The starting design is a 122-residue nanobody modelled against fatty acid-binding protein 2 from Obtectomera. Structures and binding effects alike come from computation rather than measurement.

Target: MAFEGKVYVHDRDENFEGFVATLGLTEDKLEKLKNYKPKFKLEKNGDTYTMTSFSDSRNNVVTFKLNEEFDEAVMDGRAAKTTFTLDGNTLTQVQKFEIGTITTKREFFDDKLIATINRSGWDGTAVRYYKA

Starting nanobody: QVQLVESGGGLVQAGGSLRLSCAASGLTISRYSLGWFRQAPGKEREFVAAIFSNGVTYYADSVKGRFTISRDNSKNTQYLQMNSLKPEDTAVYYCAADKSRYSISEDYINYWGQGTQVTVSS

Modelled complex:
Amino acid sequence: MAFEGKVYVHDRDENFEGFVATLGLTEDKLEKLKNYKPKFKLEKNGDTYTMTSFSDSRNNVVTFKLNEEFDEAVMDGRAAKTTFTLDGNTLTQVQKFEIGTITTKREFFDDKLIATINRSGWDGTAVRYYKA
Amino acid sequence: QVQLVESGGGLVQAGGSLRLSCAASGLTISRYSLGWFRQAPGKEREFVAAIFSNGVTYYADSVKGRFTISRDNSKNTQYLQMNSLKPEDTAVYYCAADKSRYSISEDYINYWGQGTQVTVSS
Repeated sequence: MAFEGKVYVHDRDENFEGFVATLGLTEDKLEKLKNYKPKFKLEKNGDTYTMTSFSDSRNNVVTFKLNEEFDEAVMDGRAAKTTFTLDGNTLTQVQKFEIGTITTKREFFDDKLIATINRSGWDGTAVRYYKA
Repeated sequence: QVQLVESGGGLVQAGGSLRLSCAASGLTISRYSLGWFRQAPGKEREFVAAIFSNGVTYYADSVKGRFTISRDNSKNTQYLQMNSLKPEDTAVYYCAADKSRYSISEDYINYWGQGTQVTVSS
């Protein structure tokens, strides 16, 4: 798998601020998320995946199995029903909230990661680019 | 009332070992994601280790191979075994419990311990 043994470092964004603006966050949390430029790692052990996003100020670790919904604590204490699926080199994360759904598709290449974010009720698309 | 209480901190020479304990009351640890975070003076708190509800463990790169997180459900207690300690491991160590069974995020930790000091001298 292209992601194995790699750390993907945030490079640039397209319309990420547009996506963040839809989240209904307080100004303090909006500023934190706007400045969140993590390193990203995905690891597979047997049928279990561990997804890590880390920076100087924040570490987030998610463990999951494909096609198995779980409760994920996200954004300002809100909870999602989250499912991950994998098709080729693309890991799709669907987060179902009470008020809508966020879909993040992560395409893993040897030299880069491209994360595309869509949300129900928003007609924009956000893209986050990472280099390996 | 939920409480997490750390113990086992102290002063140790570089290369030495310590075992931290975190006893929980008011919650059943097997239903939580559990973790350790640490904060050195003048620095932001950082992730150290996690053990998830399904038993999967994860470690920060800086401690991988030296630290081991575990739990004993019968004692409702999690542990951090710290081996090959270095001066840069000096920090206040906090245990944490997250209601999410398969993720842990500093911003959304439900319960924190009060912290225990670990000091590693050269």

Both chains are numbered sequentially, with no antibody numbering scheme. The nanobody's CDR3 runs alongside the target strand R58 to T63, pairing backbone to backbone, and reaches A73 to G77. CDR2 covers the neighbouring sheet surface, while framework residues D61 and K64 form salt bridges with the target's K41 and E43.

Each step alters the reference, meaning the best design so far, and is compared with it.

## Step 1: Y58->L

Y58, in CDR2, hydrogen-bonds to the target's K41 and T52 and rests on T50, T52 and V61. Could you say whether Y58->L is favourable for binding?

No, it is predicted to be strongly unfavourable, and the model finds no reliable pose. Leucine is hydrophobic but has neither ring nor hydroxyl, and this partly polar patch may need both.

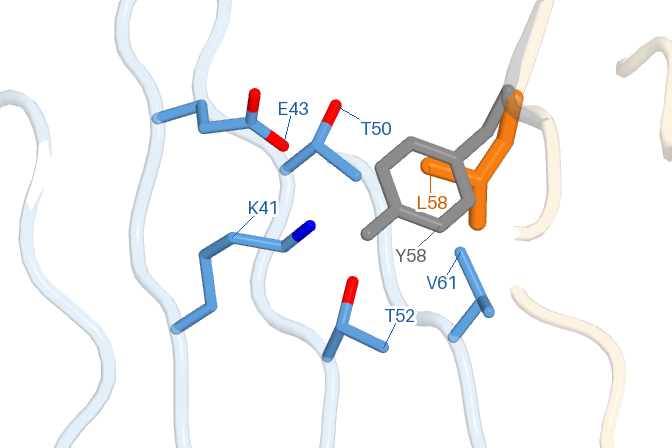
Y58->L laid onto the reference pose near target K41, E43, T50, T52 and V61, with the old side chain gray, the new one orange and target residues blue. Each close-up shows one of several predicted models, with close polar atoms joined by dashes; the text goes by what most predictions agree on, which may be fewer bonds.

## Step 2: Y58->I

How does Y58->I, another replacement for the tyrosine lying across target T50, T52 and V61, look for binding?

Poor: predicted binding deteriorates sharply, and the placement is uncertain. Branching closer to the backbone presumably does nothing to restore tyrosine's reach or hydrogen bonds.

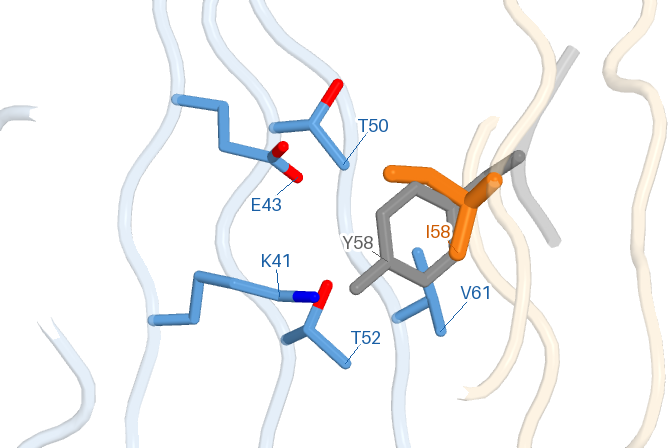
Y58->I beside target K41, E43, T50, T52 and V61.

## Step 3: S105->G + D107->T

In CDR3, S105 hydrogen-bonds to target N60, and D107 forms a salt bridge with target R58. Should S105->G + D107->T bind better or worse than the reference?

Much worse, by prediction, with no dependable pose. Glycine removes a hydroxyl and may loosen the loop, while threonine removes a charge. Either could be responsible.

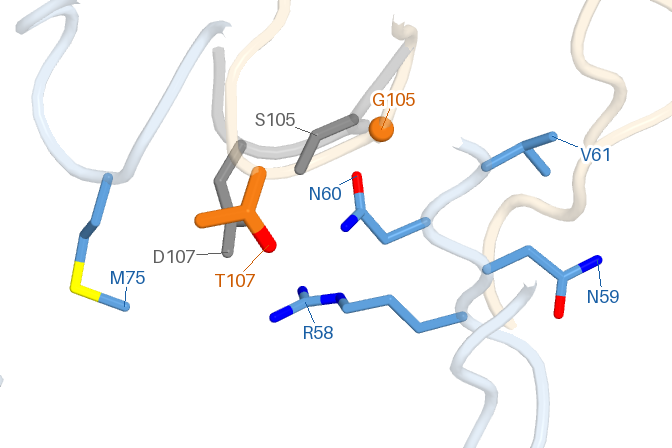
S105->G + D107->T near target R58, N59, N60, V61 and M75.

## Step 4: F52->T

The nanobody's F52, in CDR2, lies against target V61 and T63. Is F52->T an improvement or a regression?

A large predicted regression, leaving the complex poorly defined. Threonine is probably too small and polar to cover the strand as the phenyl ring does.

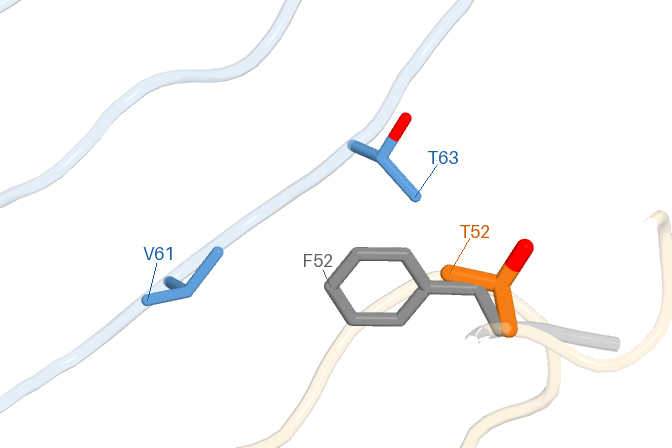
F52->T laid onto the reference pose, with target V61 and T63.

## Step 5: Y58->V

Y58->V puts a short hydrophobic side chain where tyrosine reaches target K41 and T52. Does this variant outperform the reference?

No, it is predicted to underperform, though less severely than leucine or isoleucine. No convincing pose emerges to explain that difference. All three lack the ring and hydroxyl, a plausible shared cause.

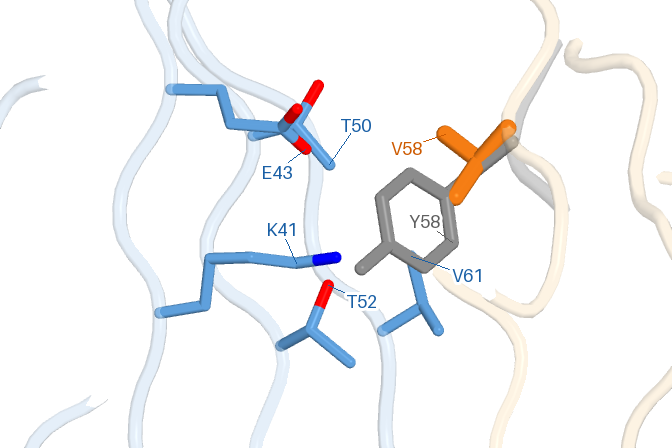
Y58->V beside target K41, E43, T50, T52 and V61.

## Step 6: I104->A

The backbone of I104, in CDR3, hydrogen-bonds to that of target V61. What does I104->A mean for binding?

Greatly reduced binding is predicted, and the model cannot settle on a pose. Alanine can make the same backbone bond, so the side chain seems to matter. Beta-branched isoleucine favours an extended shape and may hold the loop ready to pair.

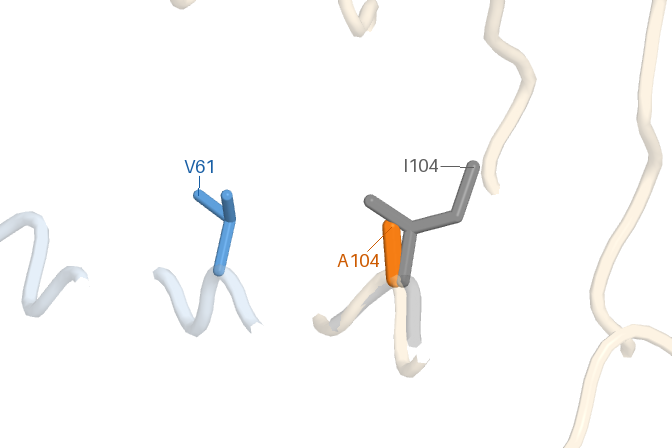
I104->A next to target V61.

## Step 7: R31->T + Y108->L

R31, in CDR1, has no lasting target contact. Y108, in CDR3, covers target V74 to G77 and hydrogen-bonds to the backbone of M75 and D76. Would R31->T + Y108->L be a favourable change?

Yes, strongly favourable in the model, and it becomes the reference. T31 has no lasting contact either, while L108 settles on target A73 and V74. The nanobody's F47 gains contact with target F54, Y58 with target E43, and E106 pairs with the backbone of target N59. Meanwhile E44 leaves target S57, and Y58 loses its hydrogen bonds to target K41 and T52.

The smaller leucine may let the nanobody reseat, although this step cannot separate the two substitutions.

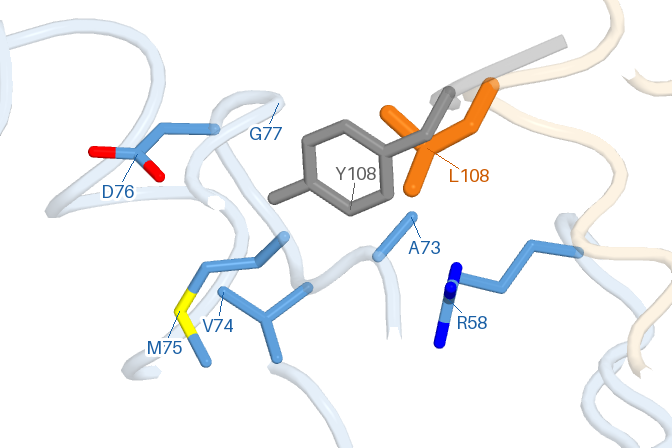
Y108->L near target R58 and A73 to G77.

## Step 8: E106->S

E106, in CDR3, hydrogen-bonds to both the backbone and side chain of target N59. How does E106->S look?

Promising: predicted binding improves, and this variant is the new reference. S106 keeps the bonds to N59's backbone and gives up the one to its side chain. The backbone of the nanobody's F47 now bonds to N59, and S105 nestles against target N60. A smaller residue probably eases the approach to this strand.

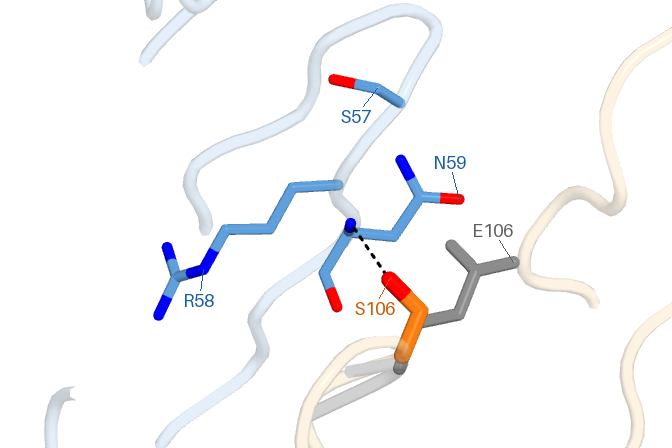
E106->S beside target S57, R58 and N59.

## Step 9: S105->N

S105 now both touches and hydrogen-bonds to target N60. Is S105->N worth ordering for tighter binding?

No, expected binding drops steeply. N105 still touches N60 but loses the hydrogen bond, and the nanobody's F47 loses its contact with target F54 and its bond to N59. New contacts, E44 with target S57 and Y58 with target T52, evidently fall short. The amide may shift the loop without finding a partner.

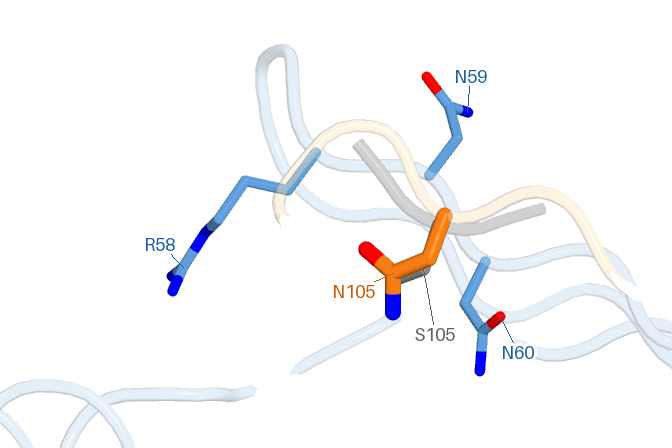
S105->N near target R58, N59 and N60.

## Step 10: L108->Y

L108 sits on target A73 and V74. Is L108->Y, which restores the original residue but keeps T31, an improvement or a regression?

A major regression in predicted binding. Y108 lies on target V74 and M75, and S100 touches A73, but the nanobody's F47, V56 and I104 lose packing against target F54, T48 and V61 respectively. The bulky ring seems to disturb the wider fit. This reversal supports leucine as a source of the gain in step 7.

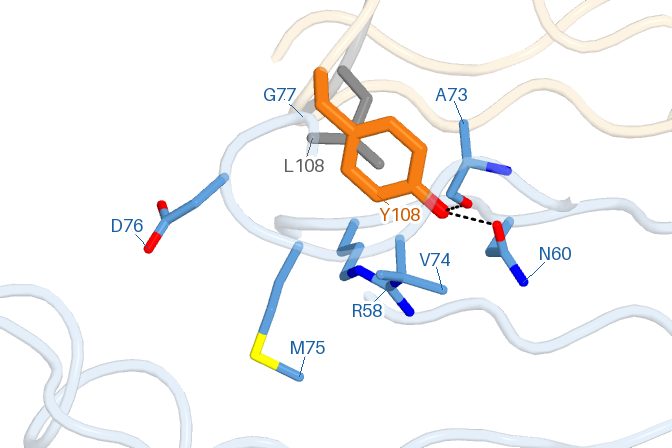
L108->Y near target R58, N60 and A73 to G77.

## Step 11: S105->H

S105->H puts an imidazole ring in place of the serine bonded to target N60. Does it outperform the reference?

No, it falls far behind in the model. H105 keeps both interactions with N60 and adds a hydrogen bond to the backbone of target A73, while Y58 bonds to target T52. However, F47 loses packing on target F54 and V61 and its bond to N59. Fitting in a rigid ring may cost more than the added bonds return.

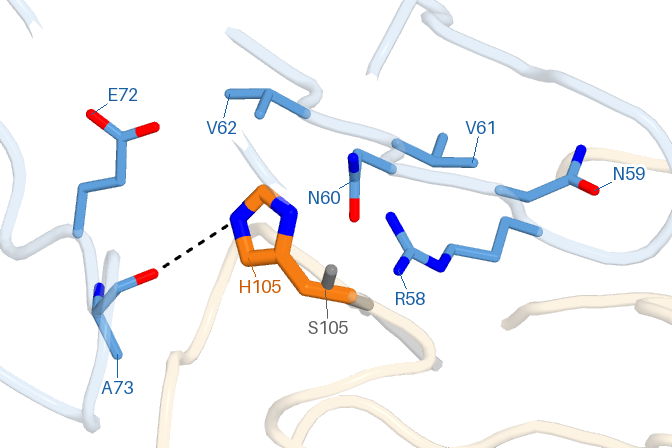
S105->H among target R58 to V62, E72 and A73.

## Step 12: Y58->H

In the current reference, Y58 hydrogen-bonds to target K41 and E43 and lies against E43, T50, T52 and V61. What follows for binding from Y58->H?

Predicted binding is much reduced. H58 touches target T50 and V61 and bonds to T52, but misses K41 and E43. F47 also loses its contact with target F54 and its bond to N59. A polar ring alone is apparently not enough without tyrosine's length.

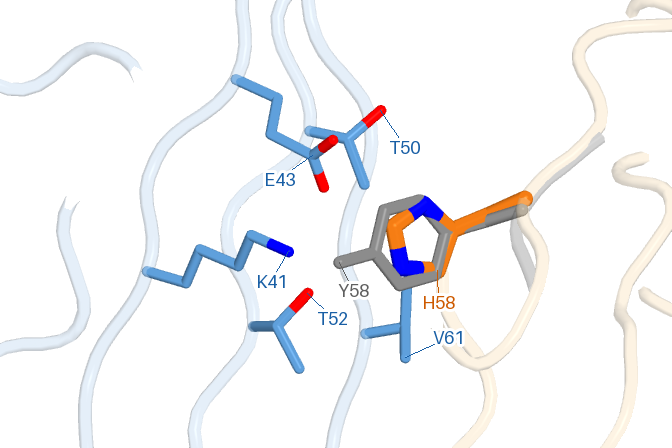
Y58->H beside target K41, E43, T50, T52 and V61.

## Step 13: N54->D

N54, in CDR2, only grazes target T63. Might N54->D be favourable?

No, it is computed to be highly unfavourable. D54 has no persistent target contact, and so small a change in contacts does not explain the loss. The added charge may be poorly tolerated.

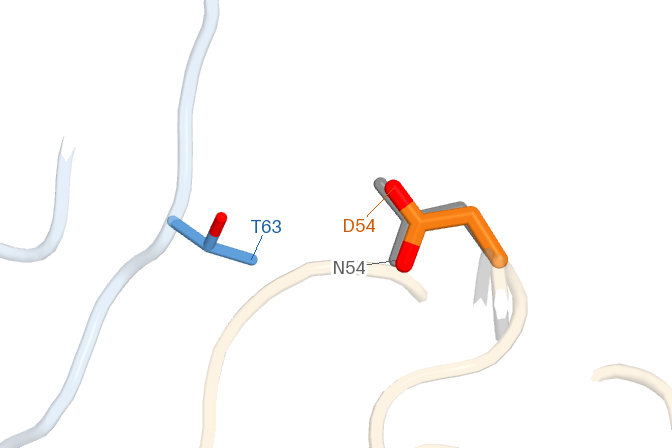
N54->D near target T63.

## Step 14: S105->F

How does S105->F look, with a phenyl ring replacing the hydroxyl that bonds to target N60?

Very poor: modelled binding falls heavily, and no trustworthy pose remains. A bulky ring with no polar group probably fits badly beside this polar residue.

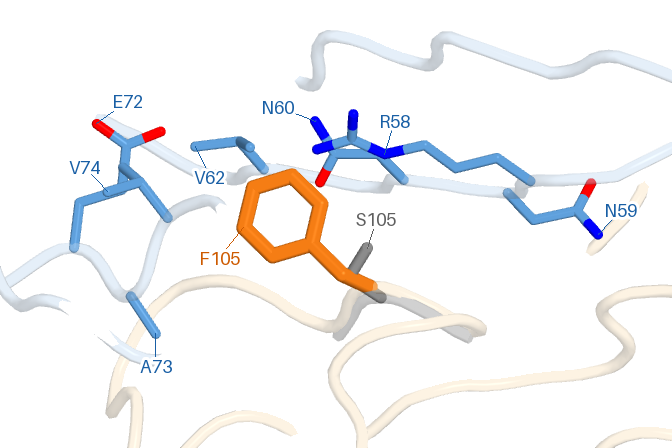
S105->F among target R58 to N60, V62 and E72 to V74.

## Step 15: F52->V + Y102->S

The nanobody's F52 covers target V61 and T63. Y102, in CDR3, pairs with the backbone of T63 and leans on T63 and F70. Would F52->V + Y102->S bind better or worse?

Far worse, the model predicts, and it cannot place the variant with confidence. Removing both rings likely strips the packing around target T63, but the blame cannot be divided.

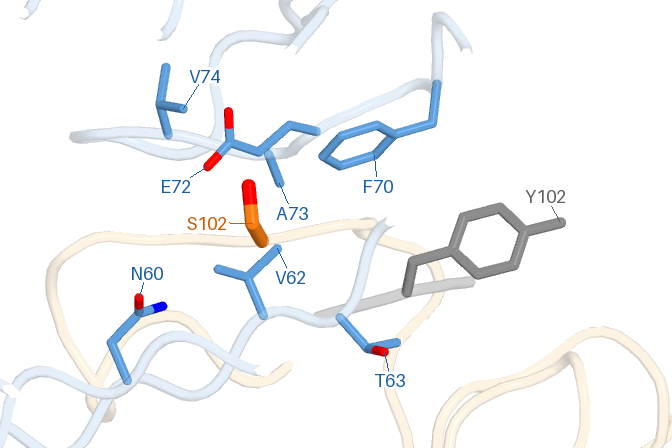
Y102->S laid onto the reference pose, near target N60, V62, T63, F70 and E72 to V74.

## Step 16: D107->F

D107 lies against target R58 and pairs with its charge. Is D107->F an improvement or a regression?

A severe predicted regression, without a well-defined pose. Aromatic rings can stack on arginine, but that apparently does not replace this salt bridge. The result fits step 3, which also removed the aspartate.

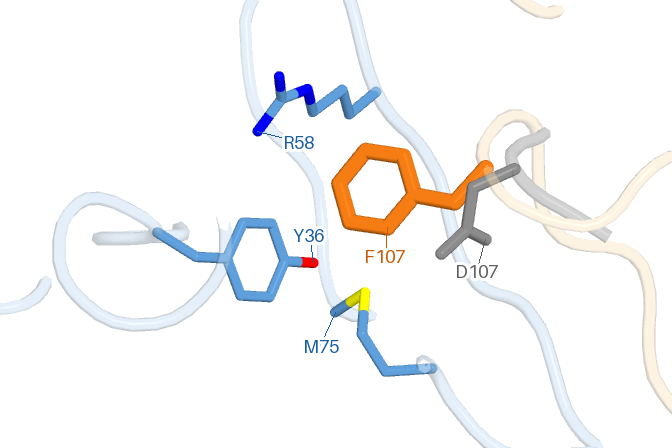
D107->F near target Y36, R58 and M75.

## Step 17: F52->T

F52 still rests on target V61 and T63, but the reference has changed since step 4. Does F52->T outperform it?

No, it is again predicted to do far worse, with an uncertain pose. The gains elsewhere do not seem to make the ring dispensable.

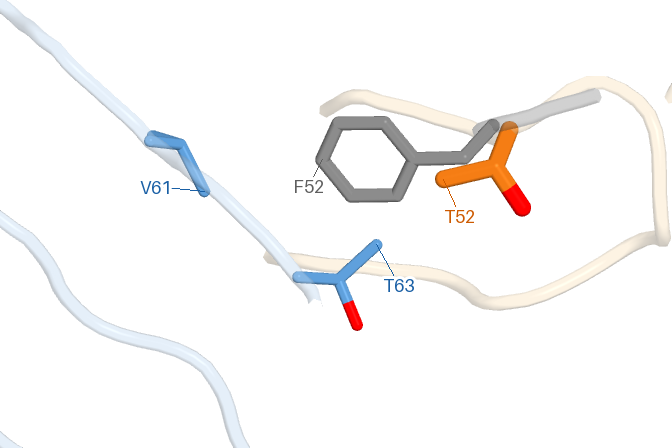
F52->T laid onto the reference pose, beside target V61 and T63.

## Step 18: S105->K

S105->K replaces the small serine at target N60 with a long, positively charged side chain. What is the consequence for binding?

Predicted binding is enhanced, and the substitution is kept. K105 loses the hydrogen bond to N60 but still lies along it, forms a salt bridge with target E72 and bonds to the backbone of A73. S106 gains packing on target N59, and L108 on D76 and G77, while I104 loses packing on V61.

Histidine also reached A73, so that bond alone is not the explanation. Lysine's likely advantage is a flexible chain that carries a charge to E72.

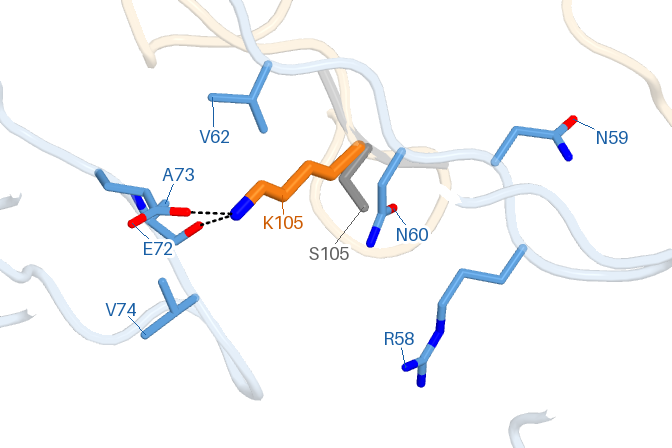
S105->K among target R58 to N60, V62 and E72 to V74.

## What the target wants

The best design carries R31->T + S105->K + E106->S + Y108->L. Its modelled interface is confident, and its predicted binding is far better than at the start.

Final nanobody: QVQLVESGGGLVQAGGSLRLSCAASGLTISTYSLGWFRQAPGKEREFVAAIFSNGVTYYADSVKGRFTISRDNSKNTQYLQMNSLKPEDTAVYYCAADKSRYSIKSDLINYWGQGTQVTVSS

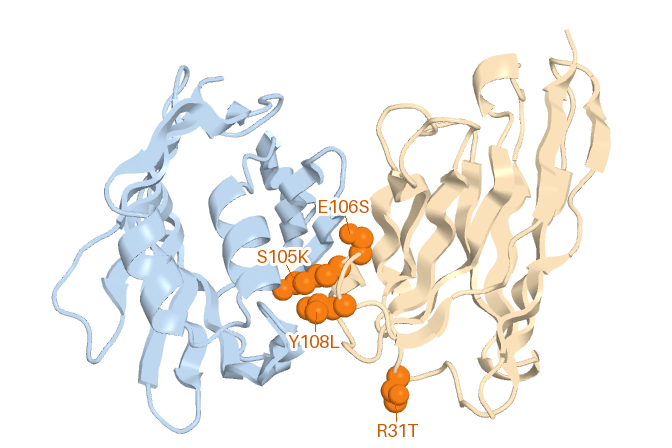
The final complex, with the target pale blue, the nanobody pale orange and the side chains that differ from the start as orange spheres.

The predictions favor a CDR3 that pairs through Y102, I104 and S106 with the backbone of target T63, V61 and N59. Along it, they favor isoleucine over alanine at 104, lysine at 105 to reach target E72, a small serine at 106, aspartate at 107 for target R58, and leucine over tyrosine at 108 against target A73 to G77.

In CDR2, they favor the ring of F52 over target V61 and T63, and tyrosine at 58 to span the sheet to target K41 and E43. The framework's F47, D61 and K64 also make contacts, but none is varied here, and neither Y102 nor T31 is tested alone.

The changes to avoid, by these predictions, are shrinking F52, putting aliphatic residues or histidine at 58, aspartate at 54, or asparagine or a ring at 105, and removing the charge at 107. A new local hydrogen bond counts for little in the model when packing elsewhere is lost.